# Fitting a minibinder to a DUF5615 protein

A valine sits at the end of a target helix, on a face it shares with leucines and a methionine, bordered by charged residues. The target is a DUF5615 domain-containing protein from the Bacteroidota/Chlorobiota group, possibly one domain of it. Every structure and outcome here is computed, not measured.

Target sequence: MSTPIRYFTDEHVATAIAKGLRKRGIDVLTVSEADLLGTDDEDLLEFVREEERVIETQDRDFLQLADQVANHPGLVYAPQERSIGEMVRMLDLLFQVGDMEEMKGRVEYI

Starting binder, 74 residues: DLEFDFSGLTKEELKEFLEKNEDKFYEYFKKIEKKTKNLIETLLELEDEFSDRPELVEVFLESYKKYKKKKREQ

The two are predicted to dock like this:
Amino acid sequence: MSTPIRYFTDEHVATAIAKGLRKRGIDVLTVSEADLLGTDDEDLLEFVREEERVIETQDRDFLQLADQVANHPGLVYAPQERSIGEMVRMLDLLFQVGDMEEMKGRVEYI
Amino acid sequence: DLEFDFSGLTKEELKEFLEKNEDKFYEYFKKIEKKTKNLIETLLELEDEFSDRPELVEVFLESYKKYKKKKREQ
């Protein structure tokens, strides 16, 4: 019925976070795995919209772009000082309770 | 803050308690949602309710998930 949250991480998010989420059964795609390193944020946003993945980012530029675009698939912003463990824990909490429909156009801060 | 005493409850007992007291817990969930800024903050507040009994958090969050689904249908 509801679509589970699936994530996309940009190049600034440590791969250990993607690994930690996958250990918890969460579907995550990194920008490197998508072969999209060096792609402009606007094109990445279009990609994740088509893929229906919530963006996990630590990049303020990406956050600012999402504020300008109402139809993004959902974004979670984390400041650089957030630890790997904290990010994995908070993204897992969101996964347990939320879904892709709820996240559409939403920006969450961790 | 929730006024119920959860000490000594098993996961099964908590499930039964939440079901028997659904109306009270839904009012509590509404209260938390009104004072928080976003979904993650709400979830952290709910998790903190069981900070001394982390094994029960899953059951509590499942109850919140049901509440959210029911709210959507209304």
């Amino acid at each position: 019925m509801s679509t589970p949250i699936r994530y996309f991480t940009d190049e600034h998010v440590a791969t250990a976070i993607a690994k930690g989420l996958r250990k918890r059964g969460i579907d995550v795609l990194t920008v490197s795995e998508a072969d999209l390193l060096g792609t402009d944020d606007e094109d990445l946003l279009e990609f994740v919209r088509e893929e229906e993945r919530v963006i996990e980012t630590q990049d303020r530029d990406f956050l600012q772009l999402a504020d300008q675009v109402a139809n993004h698939p959902g974004l979670v912003y984390a400041p650089q000082e957030r630890s790997i463990g904290e990010m994995v824990r908070m993204l897992d909490l969101l996964f347990q309770v939320g879904d892709m429909e709820e996240m559409k156009g939403r920006v969450e801060y961790i | 803050d929730l006024e119920f005493d959860f000490s000594g409850l098993t996961k099964e007992e908590l499930k039964e308690f939440l079901e028997k007291n659904e109306d009270k817990f839904y009012e509590y969930f509404k209260k938390i949602e009104k004072k928080t800024k976003n979904l993650i903050e709400t979830l952290l507040e709910l998790e903190d309710e069981f900070s001394d009994r982390p094994e029960l958090v899953e059951v509590f969050l499942e109850s919140y998930k049901k509440y959210k689904k029911k709210k959507r249908e209304q």

Initially, the binder's second helix lies against target Met90, Leu93 and Leu94, while its third reaches Val97, Asp99 and Glu102. Each step mutates the best design so far and is compared with it.

## Step 1

The mutations are Leu39 to Val and Leu61 to Met. Leu39 touches target Leu94 and makes a backbone hydrogen bond to Glu108; Leu61 grazes target Leu93, Gln96 and Val97. The prediction is no real change in binding. Met61 settles against target Gln96 and Val97 while Val39 loses contact, so the effects may cancel. Neither is kept.

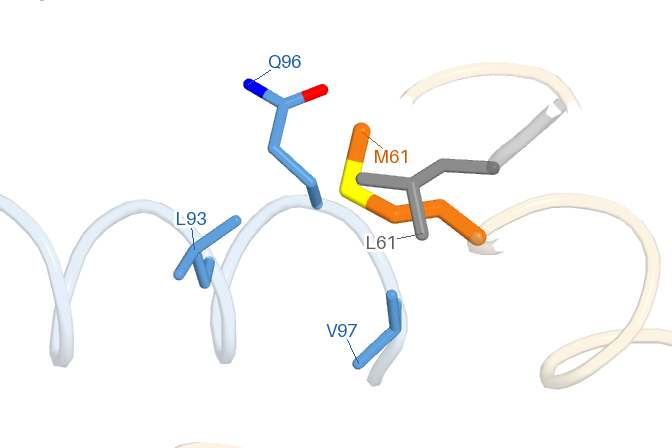
Leu61 to Met near target Leu93, Gln96 and Val97, with the old side chain gray, the new orange and target residues blue. In every panel, a dashed line is a polar contact in that particular model; a bond that most other predictions lack is treated as absent in the text.

## Step 2

Lys68, in the third helix, forms a salt bridge with target Glu102. Introduce Lys68 to Arg and predicted binding improves. Arginine preserves the bridge, and its broad guanidinium group may engage the carboxylate better, despite lying near the target's positive Arg106. Arg68 is carried forward.

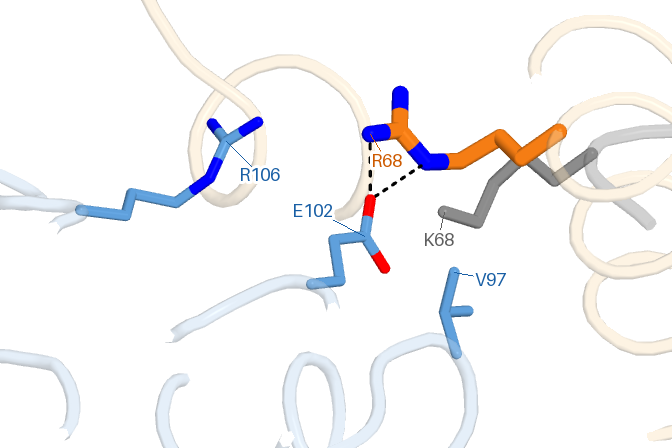
Lys68 to Arg, with target Val97, Glu102 and Arg106.

## Step 3

Ile40 to Met accompanies Glu62 to Gln. Ile40 touches target Met90, Leu94, Glu108 and Ile110, with a backbone hydrogen bond to Glu108; Glu62 has no steady partner. The pair produces tighter modelled binding.

Met40 rests on target Met90 and Ile110, giving up the other contacts, and Gln62 hydrogen-bonds to the backbone of target Gln96. A flexible hydrophobic chain and a new amide donor could each help, but their contributions cannot be separated. Both are kept.

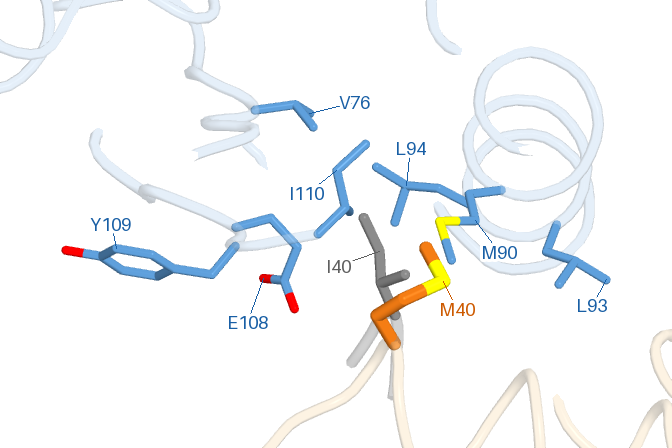
Ile40 to Met, with target residues including Met90, Leu94, Glu108 and Ile110.

## Step 4

Glu27, in the first helix, makes no lasting target contact. Glu27 to Asp shows essentially no change in computed affinity. Aspartate also stays clear of the target, which probably explains the tolerance. Glu27 remains.

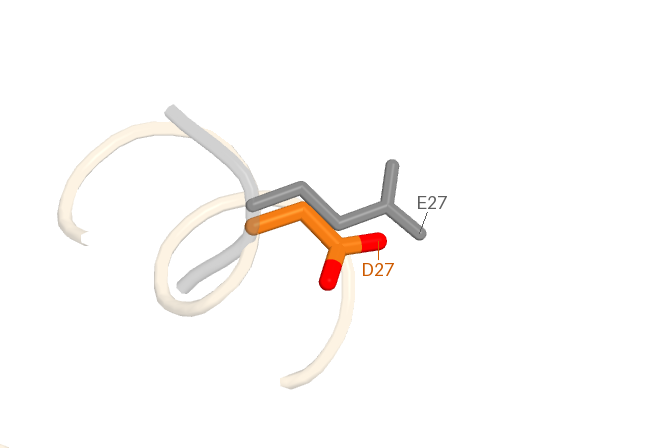
Glu27 to Asp, with no target residue close enough to draw.

## Step 5

Met40 to Trp is paired with Tyr64 to Phe. Met40 contacts target Met90 and Ile110, and Tyr64 contacts target Val97. Once both mutations are in, predicted affinity is much lower.

Phe64 still meets target Val97, but Trp40 trades Ile110 for Leu93, which binder Leu44 no longer touches. The bulky indole may displace the helix, though the missing tyrosine hydroxyl could also matter. Both are discarded.

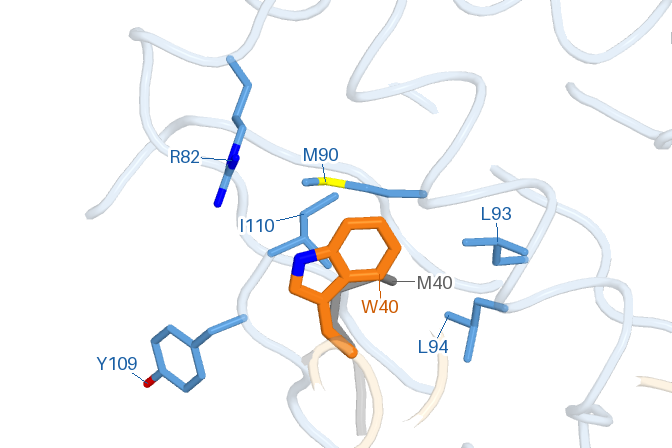
Met40 to Trp, with target residues including Met90, Leu93 and Ile110.

## Step 6

Leu9 to Phe and Arg53 to His alter loop residues without steady target contacts. Together they lower predicted affinity. Neither new residue engages the target, yet binder Leu43 leaves target Val97 and binder Asn38 gains target Ile110. The effect is presumably indirect, and neither mutation is kept.

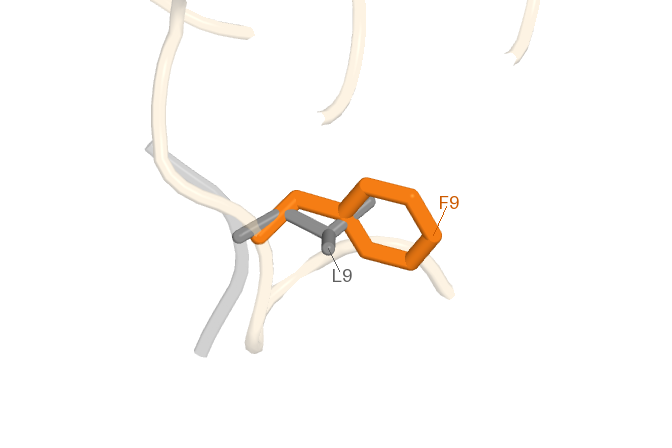
Leu9 to Phe, with the old binder laid onto the new pose and no target residue near enough to draw.

## Step 7

The mutations are Gln62 to Ser and Lys69 to Pro. Gln62 bonds to the backbone of target Gln96, while Lys69 brushes target Ser2 and Asp99. The prediction is a far worse binder, with no reliable placement on the target. Proline could disrupt the third helix, and serine may be too short for the hydrogen bond. Both are dropped.

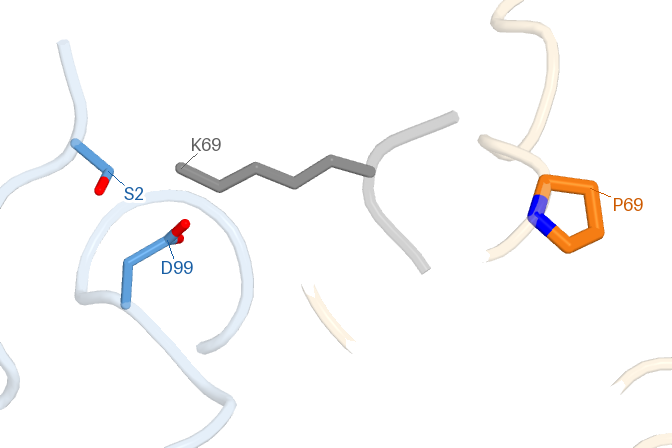
Lys69 to Pro, laid onto the earlier design's pose beside target Ser2 and Asp99.

## Step 8

Lys69 only skims target Ser2 and Asp99. Introduce Lys69 to Glu and modelled binding hardly shifts. Glutamate puts negative charge near target Asp99, but solvent may screen it at this edge of the interface. Lys69 stays.

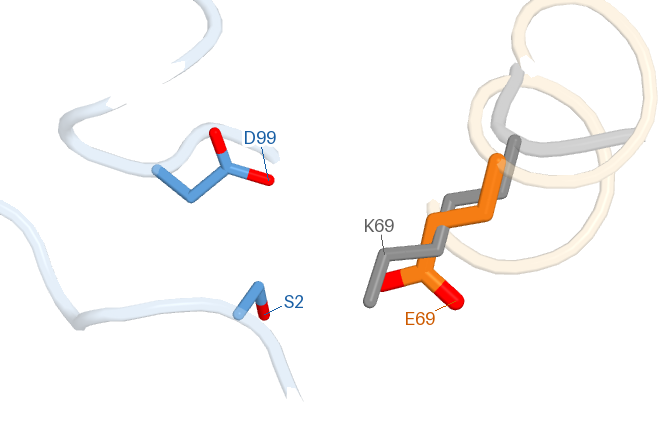
Lys69 to Glu, with target Ser2 and Asp99.

## Step 9

Phe6 to Leu, in a loop, joins Glu41 to Asn, in the second helix. Neither original residue holds a target contact. The pair produces roughly equivalent predicted binding. The replacements also lack partners, consistent with positions outside the interface, and are not adopted.

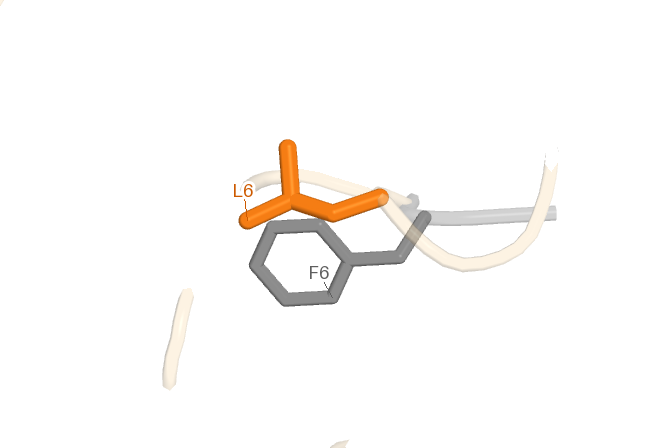
Phe6 to Leu, with no target residue within drawing range.

## Step 10

Gln62 to Asn comes with Lys65 to Gly. Gln62 bonds to target Gln96, and Lys65 lies against target Val97. This variant shows a large loss in computed affinity. The shorter Asn62 loses the hydrogen bond, while Gly65 scarcely reaches the valine and may loosen the helix. Either could be responsible, and both are rejected.

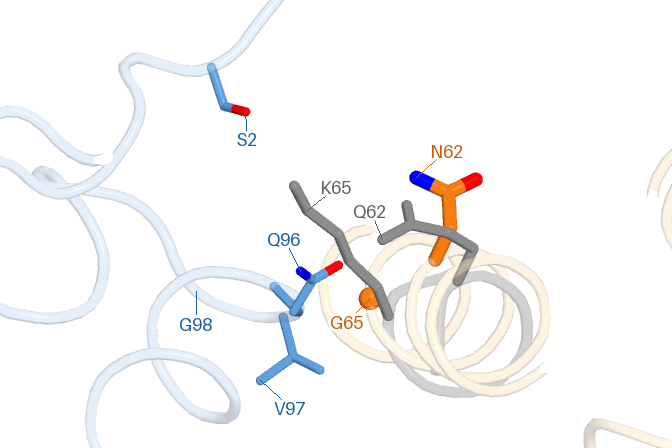
Lys65 to Gly and Gln62 to Asn, with target Ser2, Gln96, Val97 and Gly98.

## Step 11

Leu43, in the second helix, nestles against target Leu93 and Val97. Once Leu43 to Arg is in the sequence, expected affinity is far lower. No convincing complex emerges, probably because burying a charge against these hydrophobic residues is costly. Leu43 stays.

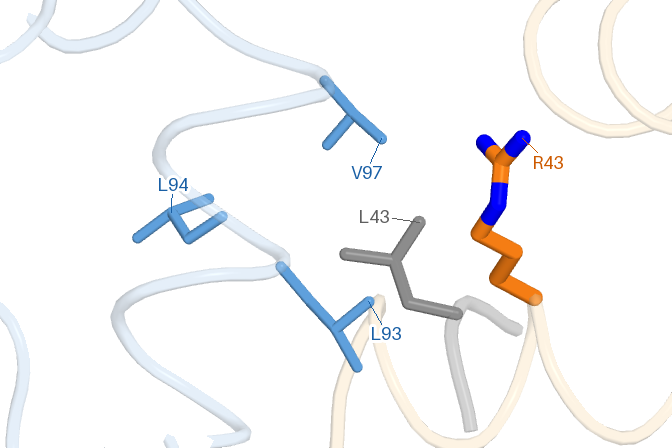
Leu43 to Arg, with target Leu93, Leu94 and Val97.

## Step 12

Lys69 to Arg changes the residue lightly touching target Ser2 and Asp99. It keeps predicted affinity near baseline. Arginine finds no stable partner; since glutamate is also tolerated, charge seems unimportant here. Lys69 is retained.

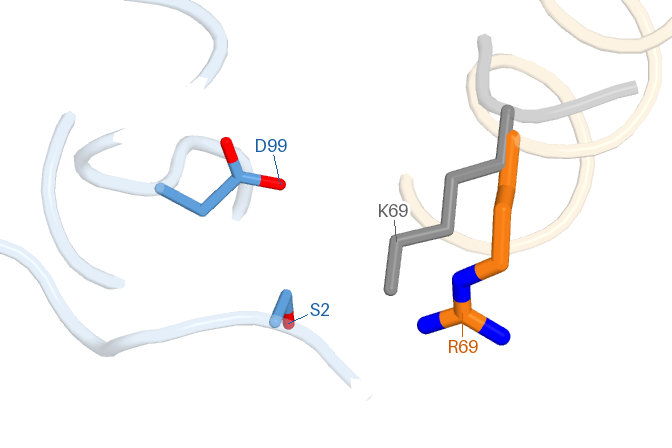
Lys69 to Arg, with target Ser2 and Asp99.

## Step 13

Glu58, in the third helix, makes glancing contact with target Gln96. For Glu58 to Asp, the prediction is a much worse binder. Asp58 loses that contact, and binder Leu43 comes away from target Val97. So faint an interaction hardly explains the drop; aspartate's weaker preference for helices may contribute. Glu58 stays.

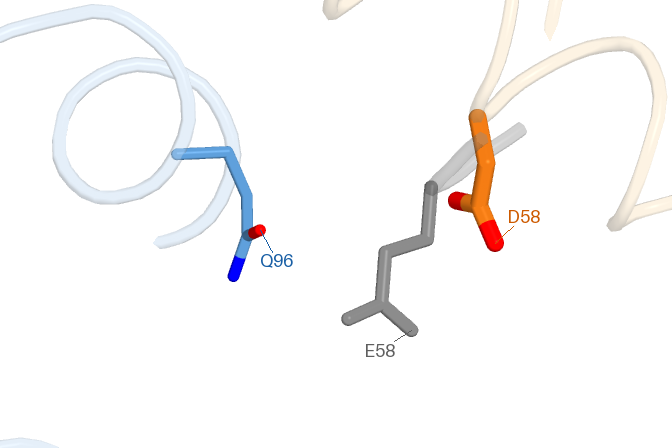
Glu58 to Asp, with target Gln96.

## Step 14

Ile32, in the first helix, has no steady target partner. Introduce Ile32 to Leu and computed binding stays about level. Leucine likewise makes no contact and probably fills the same role within the binder. Ile32 remains.

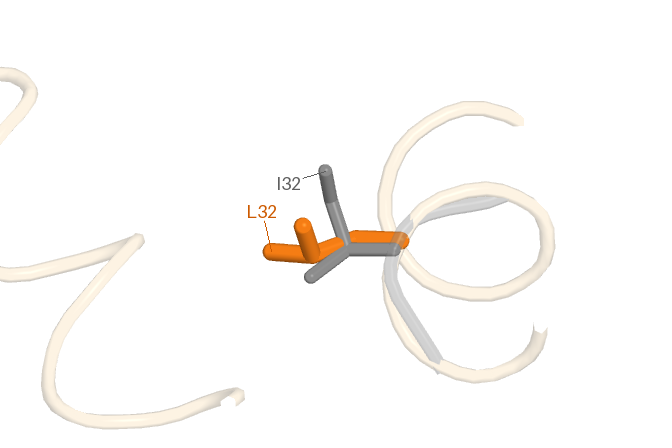
Ile32 to Leu, with no target residue nearby to draw.

## Step 15

Lys65 rests on target Val97. Lys65 to Leu produces much looser predicted binding. Leucine touches both Gln96 and Val97 on the target, but binder Leu44 loses target Leu93 and other contacts rearrange. A branched, nonpolar side chain may fit this spot poorly despite its added contact. The mutation is discarded.

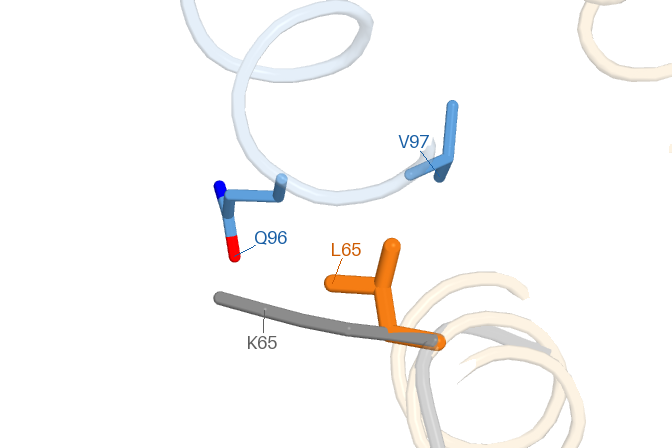
Lys65 to Leu near target Gln96 and Val97, with the old binder laid onto the new pose.

## Step 16

Lys65 to Arg again replaces the lysine beside target Val97. The variant shows no appreciable change in modelled affinity. Arginine maintains that contact and adds a hydrogen bond to target Ser2. Unlike leucine or glycine, it shares lysine's long stem and positive tip, which may be what the position needs. Lys65 stays.

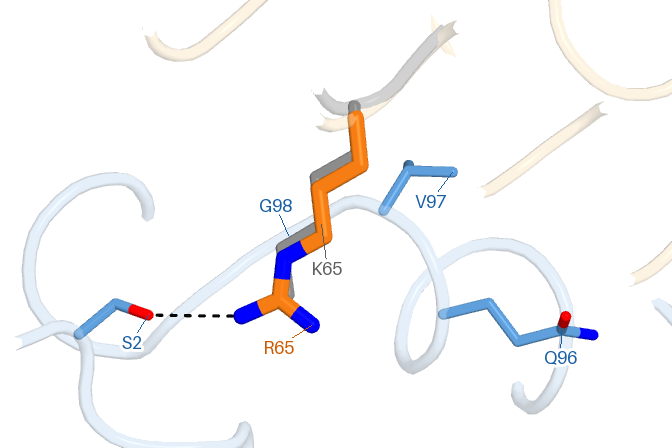
Lys65 to Arg, with target Ser2, Gln96, Val97 and Gly98.

## Step 17

Met40 lies against target Met90 and Ile110. Once Met40 to Asp is in place, predicted affinity is far lower. The binder has no dependable docking position, likely because a short, charged side chain cannot cover this hydrophobic patch. Met40 is retained.

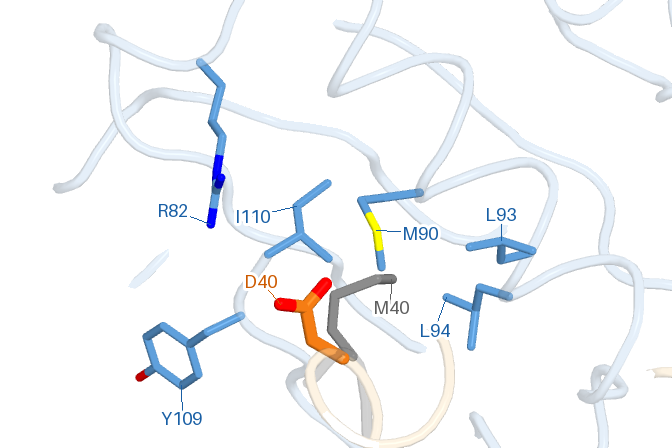
Met40 to Asp, with target residues including Met90, Leu94 and Ile110.

## The resulting design

The best design comes from step 3 and carries Lys68 to Arg, Ile40 to Met and Glu62 to Gln. It is predicted to bind far better than the start, with a confidently modelled interface.

Final sequence: DLEFDFSGLTKEELKEFLEKNEDKFYEYFKKIEKKTKNLMETLLELEDEFSDRPELVEVFLQSYKKYRKKKREQ

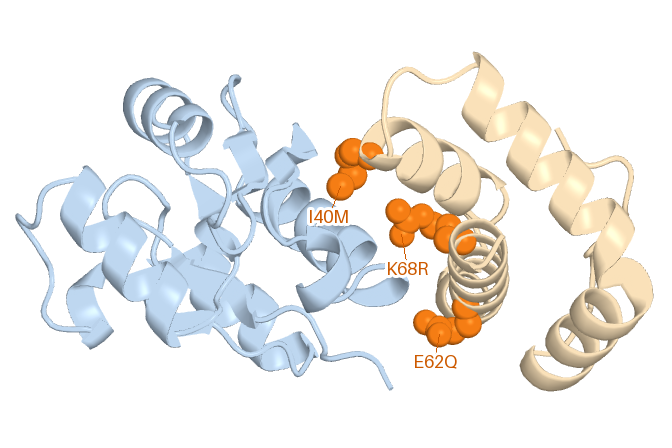
The final complex, with the target pale blue, the binder pale orange and side chains differing from the start as orange spheres.

## What this target wants

The predictions favor a hydrophobic center, with binder Met40, Leu43 and Leu44 covering target Met90, Leu93, Val97 and Ile110. Binder Leu61, Tyr64 and Lys65 also surround target Val97, and position 65 does best with lysine or arginine.

Around that center, they favor polar partners: binder Arg68 for target Glu102, and binder Gln62 for the backbone of target Gln96, although glutamine is never tested alone. Salt bridges from binder Glu47 to target Arg89, and from binder Arg72 to target Asp99 and Glu102, complete the rim.

In the binder, the predictions argue against aspartate at 40 or 58, arginine at 43 and leucine at 65. Tryptophan at 40, phenylalanine at 64, shorter residues at 62, glycine at 65 and proline at 69 are also suspect, but each appears only alongside another mutation.